# Substitutions in an antibody Fv against a bacterial BON domain-containing protein

Target, a bacterial BON domain-containing protein: MQDRGERPEPGSASPGPLFEIRVRGHLGEKWSDWLGDLQVELLDSGEMVLTGRLADQAALMGLLNRLSRLNLTLLSVRQVSP

Starting Fv, with each chain numbered sequentially: VH: QVQLQQSGADLVRPGASVKLSCTASGFSITYQLIHWVKQRPEQGLEWIGRIYPVDGVTKYAPKFQDKATLTADTSSNTAYLQLSSLTSEDTAVYYCGRTLRQSSWGQGTTLTVSS VL: DIVMTQSQKLMSTSVGDRVSITCKASQINTYLVAWYQQKPGQSPKPLIYLASRRHTGVPDRFTGSGSGTDFTLTINNVQSDDLADYFCLQSLQTPFTFGAGTKLELK

Every structure and binding effect described here is predicted by computation, not measured.

## Heavy Tyr52 to Gln and light Leu92 to Lys

This variant scores far below the starting design, which remains the parent. Heavy Tyr52 originally rests against target Trp31, while light Leu92 grazes target Leu18, Asp37 and Arg53. The variant cannot be placed reliably on the target, so its contacts are unknown. Losing an aromatic ring or bringing a positive charge near target Arg53 could each be responsible.

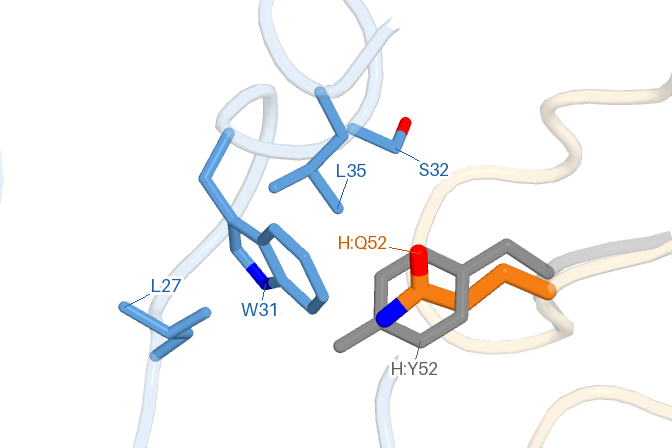
Heavy Tyr52 to Gln, overlaid on the parent's pose, with the old side chain gray, the new one orange, and target Leu27, Trp31, Ser32 and Leu35 blue. These views use one predicted model apiece and draw its polar contacts as dashes; the text follows the consensus of the predictions, so the two can differ.

## Heavy Tyr52 to Phe and light Thr94 to Arg

Predicted affinity increases, and both substitutions carry forward. Heavy Phe52 sheds the hydroxyl but keeps its ring against target Trp31 and also meets Ser32. Light Thr94 has no stable partner, whereas Arg forms a salt bridge with target Asp37 and a hydrogen bond to the Gly36 backbone. Either substitution may account for the gain.

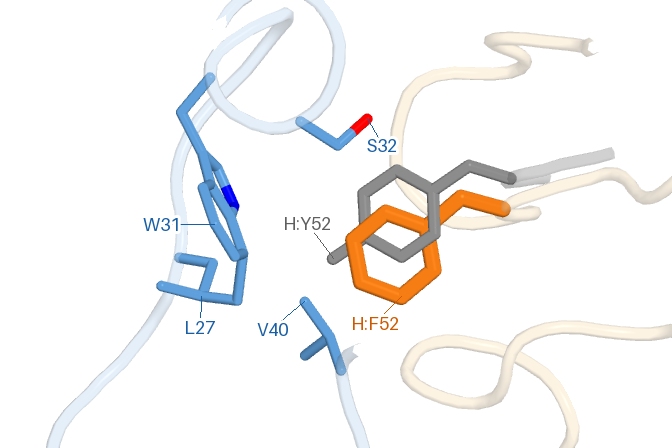
Heavy Tyr52 to Phe, beside target Leu27, Trp31, Ser32 and Val40.

## Heavy Leu33 to Met

Met at heavy position 33 is expected to enhance affinity, making this variant the parent. Both Leu and Met lie against target Gln39 and Val40, so a change of partners does not explain the result. The flexible, unbranched Met may let its neighbors settle: heavy Asp55 gains a hydrogen bond to the target Trp31 backbone, and heavy Leu100 reaches target Thr51.

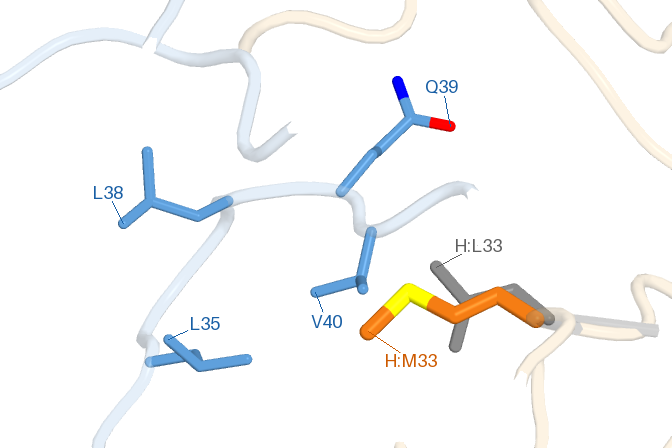
Heavy Leu33 to Met, with target Leu35, Leu38, Gln39 and Val40.

## Light Leu32 to Glu and light Phe96 to Gly

Predicted binding is greatly reduced, and the pair is dropped. In the parent, light Leu32 covers target Leu18 and Thr51, and light Phe96 leans on target Gln39. Neither replacement holds a lasting contact, and two neighboring hydrogen bonds to target Gln39 disappear. A carboxylate and a glycine probably cannot replace the nonpolar surface removed.

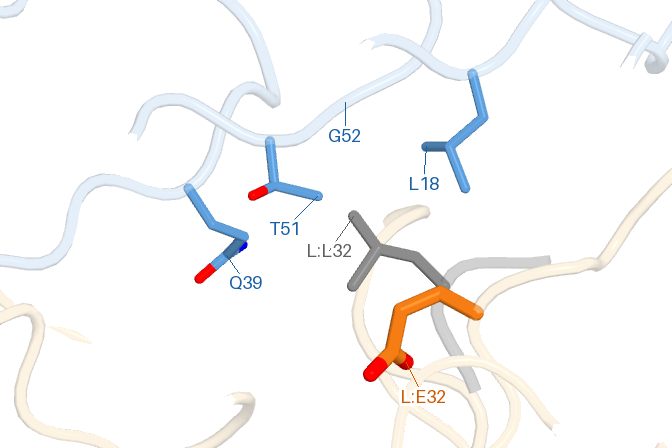
Light Leu32 to Glu, near target Leu18, Gln39 and Thr51.

## Heavy Met33 to Phe and heavy Leu100 to Tyr

By the score, this variant is far inferior to the parent. Both rings keep their predecessors' partners around target Gln39, and heavy Tyr100 adds a hydrogen bond to target Glu20. However, light Leu32 loses target Thr51 and light Phe96 loses target Gln39. The extra bulk may displace the light chain, so a local gain need not help the whole interface.

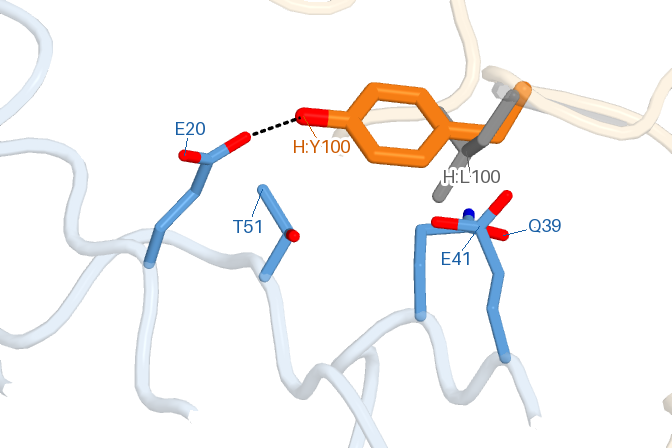
Heavy Leu100 to Tyr, with target Glu20, Gln39, Glu41 and Thr51.

## Light Ile28 to Val and light Arg94 to Lys

Predicted binding is essentially unchanged, so the parent stays. Light Ile28 sits against target Pro15, which the shorter Val only brushes. Light Lys94 preserves the salt bridge to target Asp37 and makes hydrogen bonds with Gly36 and Asp37. These conservative changes appear tolerated, although small opposing effects could cancel.

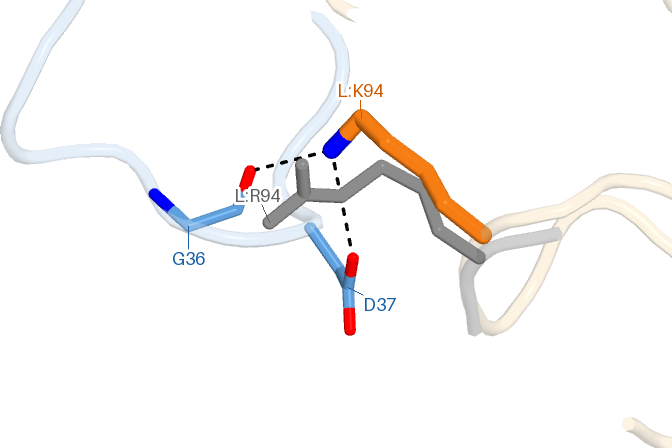
Light Arg94 to Lys, beside target Gly36 and Asp37.

## Heavy Tyr31 to Asp and light Leu92 to Ala

Predicted affinity decreases, and neither substitution is kept. Heavy Tyr31 spans a hydrophobic patch of target Leu27, Leu42 and Met48, of which the small, charged Asp reaches only Leu42. Light Ala92 retains little of Leu's contact with target Arg53. Lost packing at either site is a plausible cause.

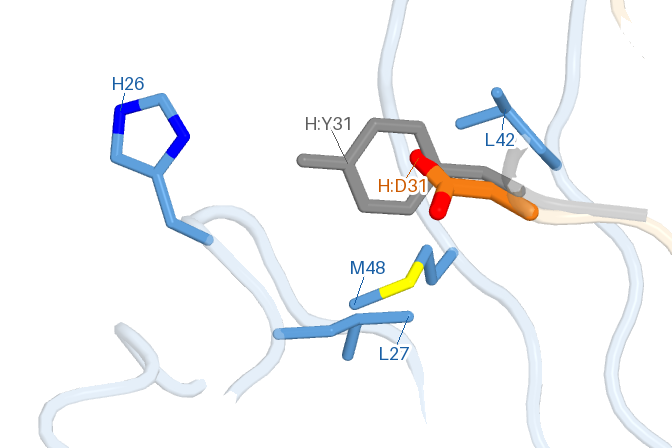
Heavy Tyr31 to Asp, with target His26, Leu27, Leu42 and Met48.

## Light Leu32 to Arg

Arg at light position 32 scores far below the parent's Leu. It trades packing against target Leu18 and Thr51 for hydrogen bonds to the backbone of Asp37 and Thr51 and contact with Gln39. The Fv shifts, and heavy Met33 leaves target Gln39 and Val40. Together with the Glu variant, this suggests that the site suits a compact hydrophobic residue better than either charge.

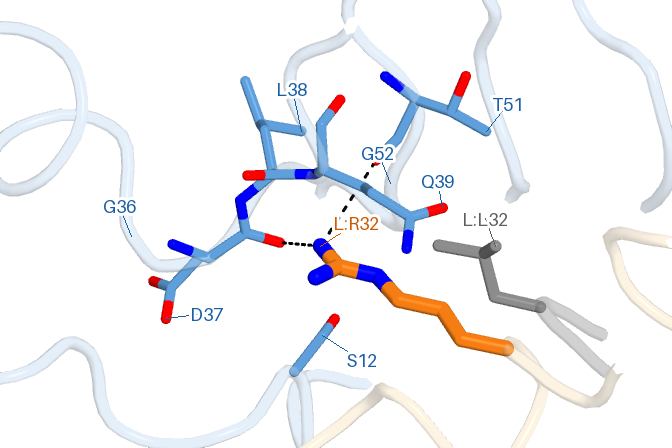
Light Leu32 to Arg, among target residues including Asp37, Gln39 and Thr51.

## Heavy Lys59 to Asn and heavy Gln102 to Ile

This pair is expected to reduce affinity sharply and is discarded. Heavy Lys59 only skims target Asp33, but heavy Gln102 hydrogen-bonds with target Glu41 and Leu42 and lies against Leu43. No dependable arrangement emerges for the variant. Losing the more engaged Gln is the likelier cause, though it is not tested alone.

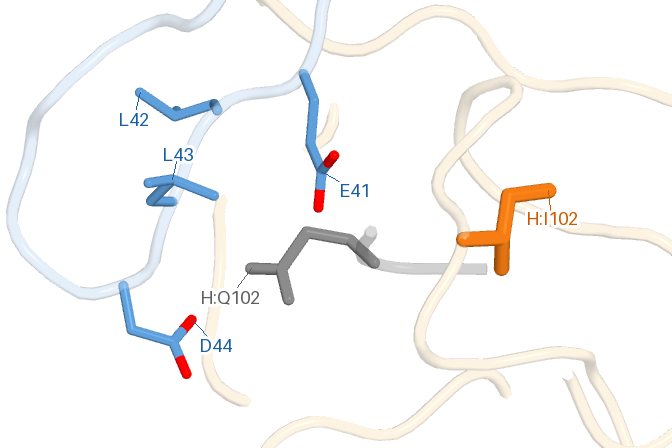
Heavy Gln102 to Ile, alongside target Glu41 through Asp44.

## Heavy Asp55 to Tyr and heavy Gln102 to Glu

Predicted affinity decreases steeply, leaving the parent in place. Heavy Asp55 hydrogen-bonds to target Trp31 and Ser32, whereas Tyr spreads across that loop and bonds to the backbone of Leu27 and Gly28. Heavy Glu102 gives up Gln's bonds to target Glu41 and Leu42 for one to the Asp44 backbone. This brings two negative charges together, and their repulsion may contribute.

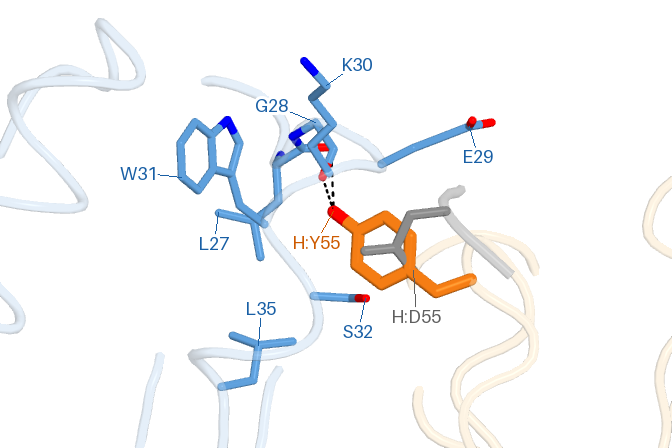
Heavy Asp55 to Tyr, with target Leu27 through Ser32 and Leu35.

## Heavy Gln32 to Val

With Val at heavy position 32, predicted binding is reduced, so Gln stays. The Gln amide hydrogen-bonds to the backbone of target Leu42. Val is shorter, has no polar group and finds no consistent partner, and heavy Asp55 also loses contacts. The position seems to need both reach and suitable hydrogen-bond geometry.

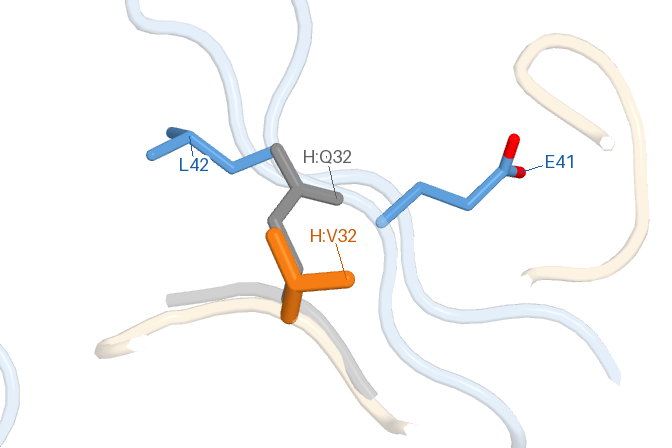
Heavy Gln32 to Val, near target Glu41 and Leu42.

## Light Ser91 to Thr and light Arg94 to Thr

The variant scores about level with the parent and is not adopted. Light Thr91 keeps Ser's hydrogen bonds to target Gln39. Light Thr94, the starting residue, replaces the salt bridge to target Asp37 with hydrogen bonds, while heavy Lys59 takes over the charge pairing. Arg therefore appears dispensable when its partner is otherwise satisfied.

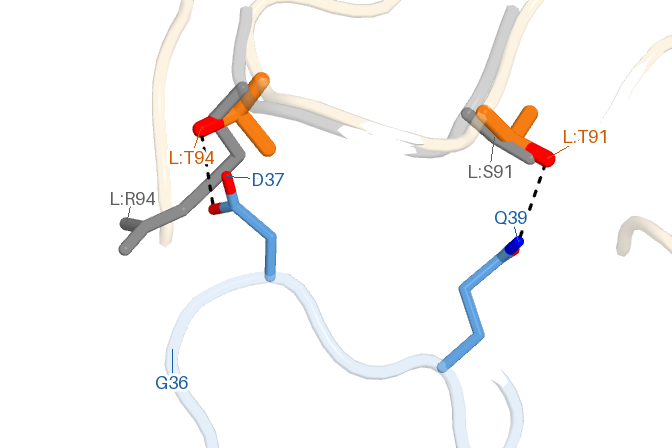
Light Arg94 to Thr and light Ser91 to Thr, with target Gly36, Asp37 and Gln39.

## Heavy Thr99 to Ile and light Leu92 to Asp

This variant is superior by the score and becomes the parent. Light Asp92 maintains Leu's contact with target Arg53 and adds a salt bridge. Heavy Ile99 loses Thr's hydrogen bond to target Gln39 and scarcely reaches it. Charge complementarity is an attractive explanation, consistent with the poorer variants carrying Lys or Ala at light position 92, but Ile may also contribute.

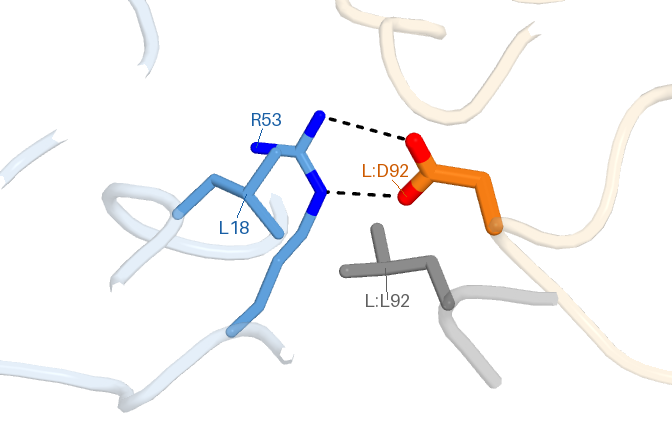
Light Leu92 to Asp, beside target Leu18 and Arg53.

## Heavy Phe52 to Gly and light Asn29 to Tyr

Predicted binding is strongly reduced, and the parent is retained. Heavy Phe52 nestles among target Trp31, Leu35 and Val40, all of which Gly abandons. Light Tyr29 keeps Asn's contacts with target Pro15 and Arg53 and adds Ser14. The missing heavy-chain ring is the more probable cause, in keeping with the earlier Gln variant.

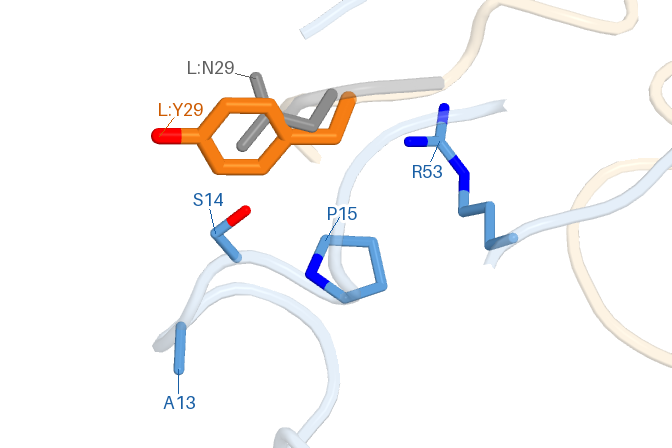
Light Asn29 to Tyr, with target Ala13, Ser14, Pro15 and Arg53.

## Light Phe96 to Tyr

Tyr at light position 96 leaves predicted affinity about the same, and Phe stays. In this parent, Phe makes only glancing contact with target Gln39, as does Tyr. The added hydroxyl apparently finds room but no useful partner.

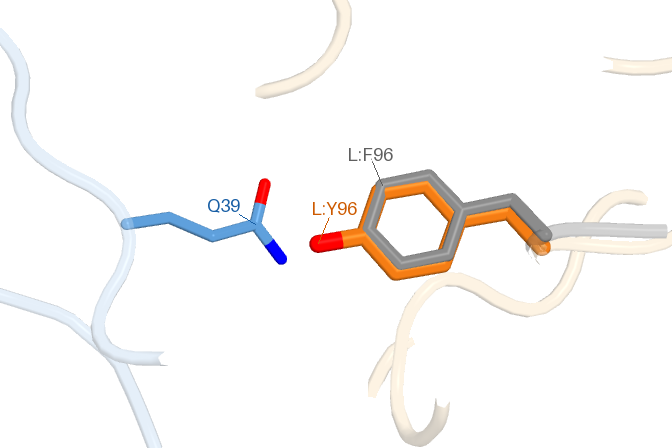
Light Phe96 to Tyr, near target Gln39.

## Heavy Val54 to Tyr

Tyr at heavy position 54 scores below the parent's Val, which is kept. Val touches target Glu29, while Tyr also covers Gly28 and Trp31 and hydrogen-bonds to the loop's backbone. These richer contacts do not explain the decline. Heavy Tyr31 does lose its bond to target Leu27, so the tyrosines may compete for the loop.

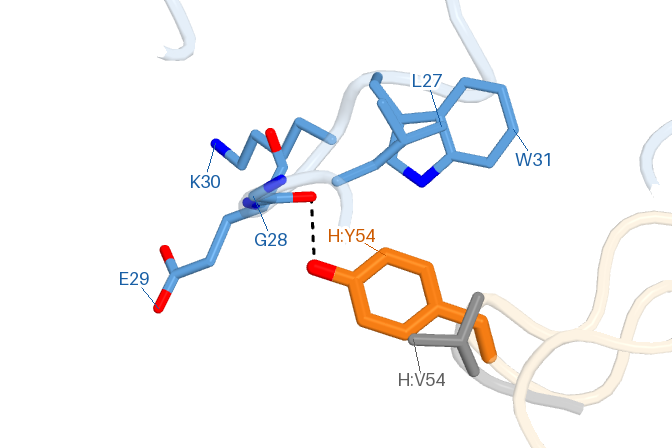
Heavy Val54 to Tyr, alongside target Leu27 through Trp31.

## Heavy Tyr31 to Phe and light Thr30 to Asn

Predicted binding is effectively unchanged, and the parent stands. Heavy Phe31 loses the hydrogen bonds to target Leu27 and Gly28 but still covers Leu27, Trp31, Leu42 and Met48. Light Asn30 packs against target Pro15 and Arg53, where Thr hardly engages, while light Asn29 loses its bond to that arginine. The ring at heavy position 31 seems more important than its hydroxyl, unless Asn compensates.

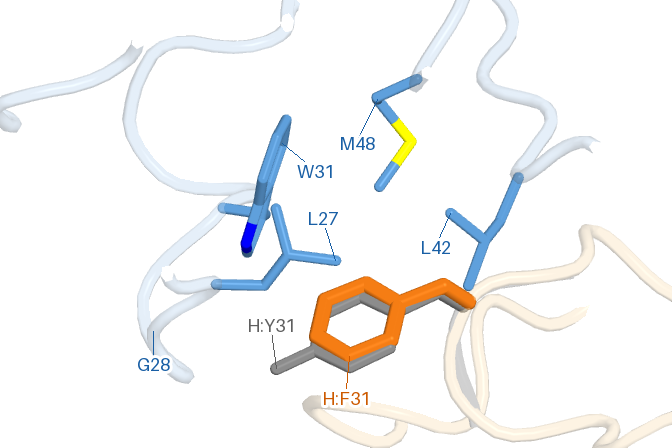
Heavy Tyr31 to Phe, with target Leu27, Gly28, Trp31, Leu42 and Met48.

## Heavy Gln32 to His and heavy Arg101 to Lys

These substitutions are expected to reduce affinity and are not kept. Heavy His32 touches target Leu42 without Gln's hydrogen bond. Heavy Arg101 forms salt bridges with target Glu20 and Glu41 and a hydrogen bond to Thr51. Lys loses these, keeping the backbone bond to target Glu41 and resting on Leu43. Positive charge alone may not replace Arg's broad guanidinium group.

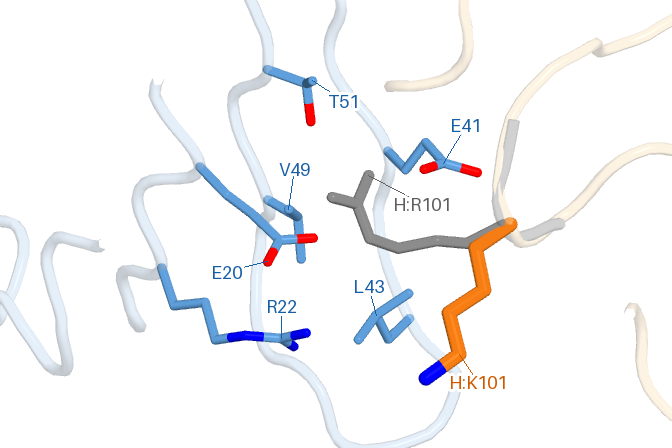
Heavy Arg101 to Lys, among target residues including Glu20, Glu41, Leu43 and Thr51.

## The final design

The best design combines heavy Leu33 to Met, Tyr52 to Phe and Thr99 to Ile with light Leu92 to Asp and Thr94 to Arg. It scores far above the start, and its interface is predicted with confidence.

Final sequence: VH: QVQLQQSGADLVRPGASVKLSCTASGFSITYQMIHWVKQRPEQGLEWIGRIFPVDGVTKYAPKFQDKATLTADTSSNTAYLQLSSLTSEDTAVYYCGRILRQSSWGQGTTLTVSS VL: DIVMTQSQKLMSTSVGDRVSITCKASQINTYLVAWYQQKPGQSPKPLIYLASRRHTGVPDRFTGSGSGTDFTLTINNVQSDDLADYFCLQSDQRPFTFGAGTKLELK

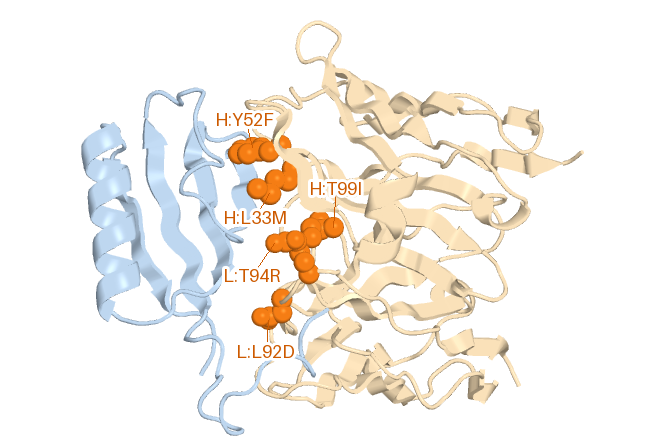
The final complex, with the target pale blue, the Fv pale orange and side chains that differ from the start as orange spheres.

## What this target wants from a binder

On the heavy chain, the predictions favor aromatic rings at positions 31 and 52, facing the hydrophobic surface around target Trp31. Along the target strand from Gln39 to Leu43, they favor heavy Met33 and Leu100 for packing, Gln32 and Gln102 for hydrogen bonds, and Arg101 to pair with target Glu20 and Glu41.

On the light chain, they favor Leu32 against target Leu18 and Asp92 opposite target Arg53, while position 94 accepts Arg, Lys or Thr beside target Asp37. The evidence is cleanest for heavy Gln32, Met33 and Val54 and light Leu32, since most other preferences rest on paired substitutions.

The predictions argue against charge at light position 32, Ile or Glu at heavy position 102, loss of either heavy-chain ring, and aromatic bulk at heavy position 54 or at 33 and 100 together. New contacts appear to count for little when they disturb established ones.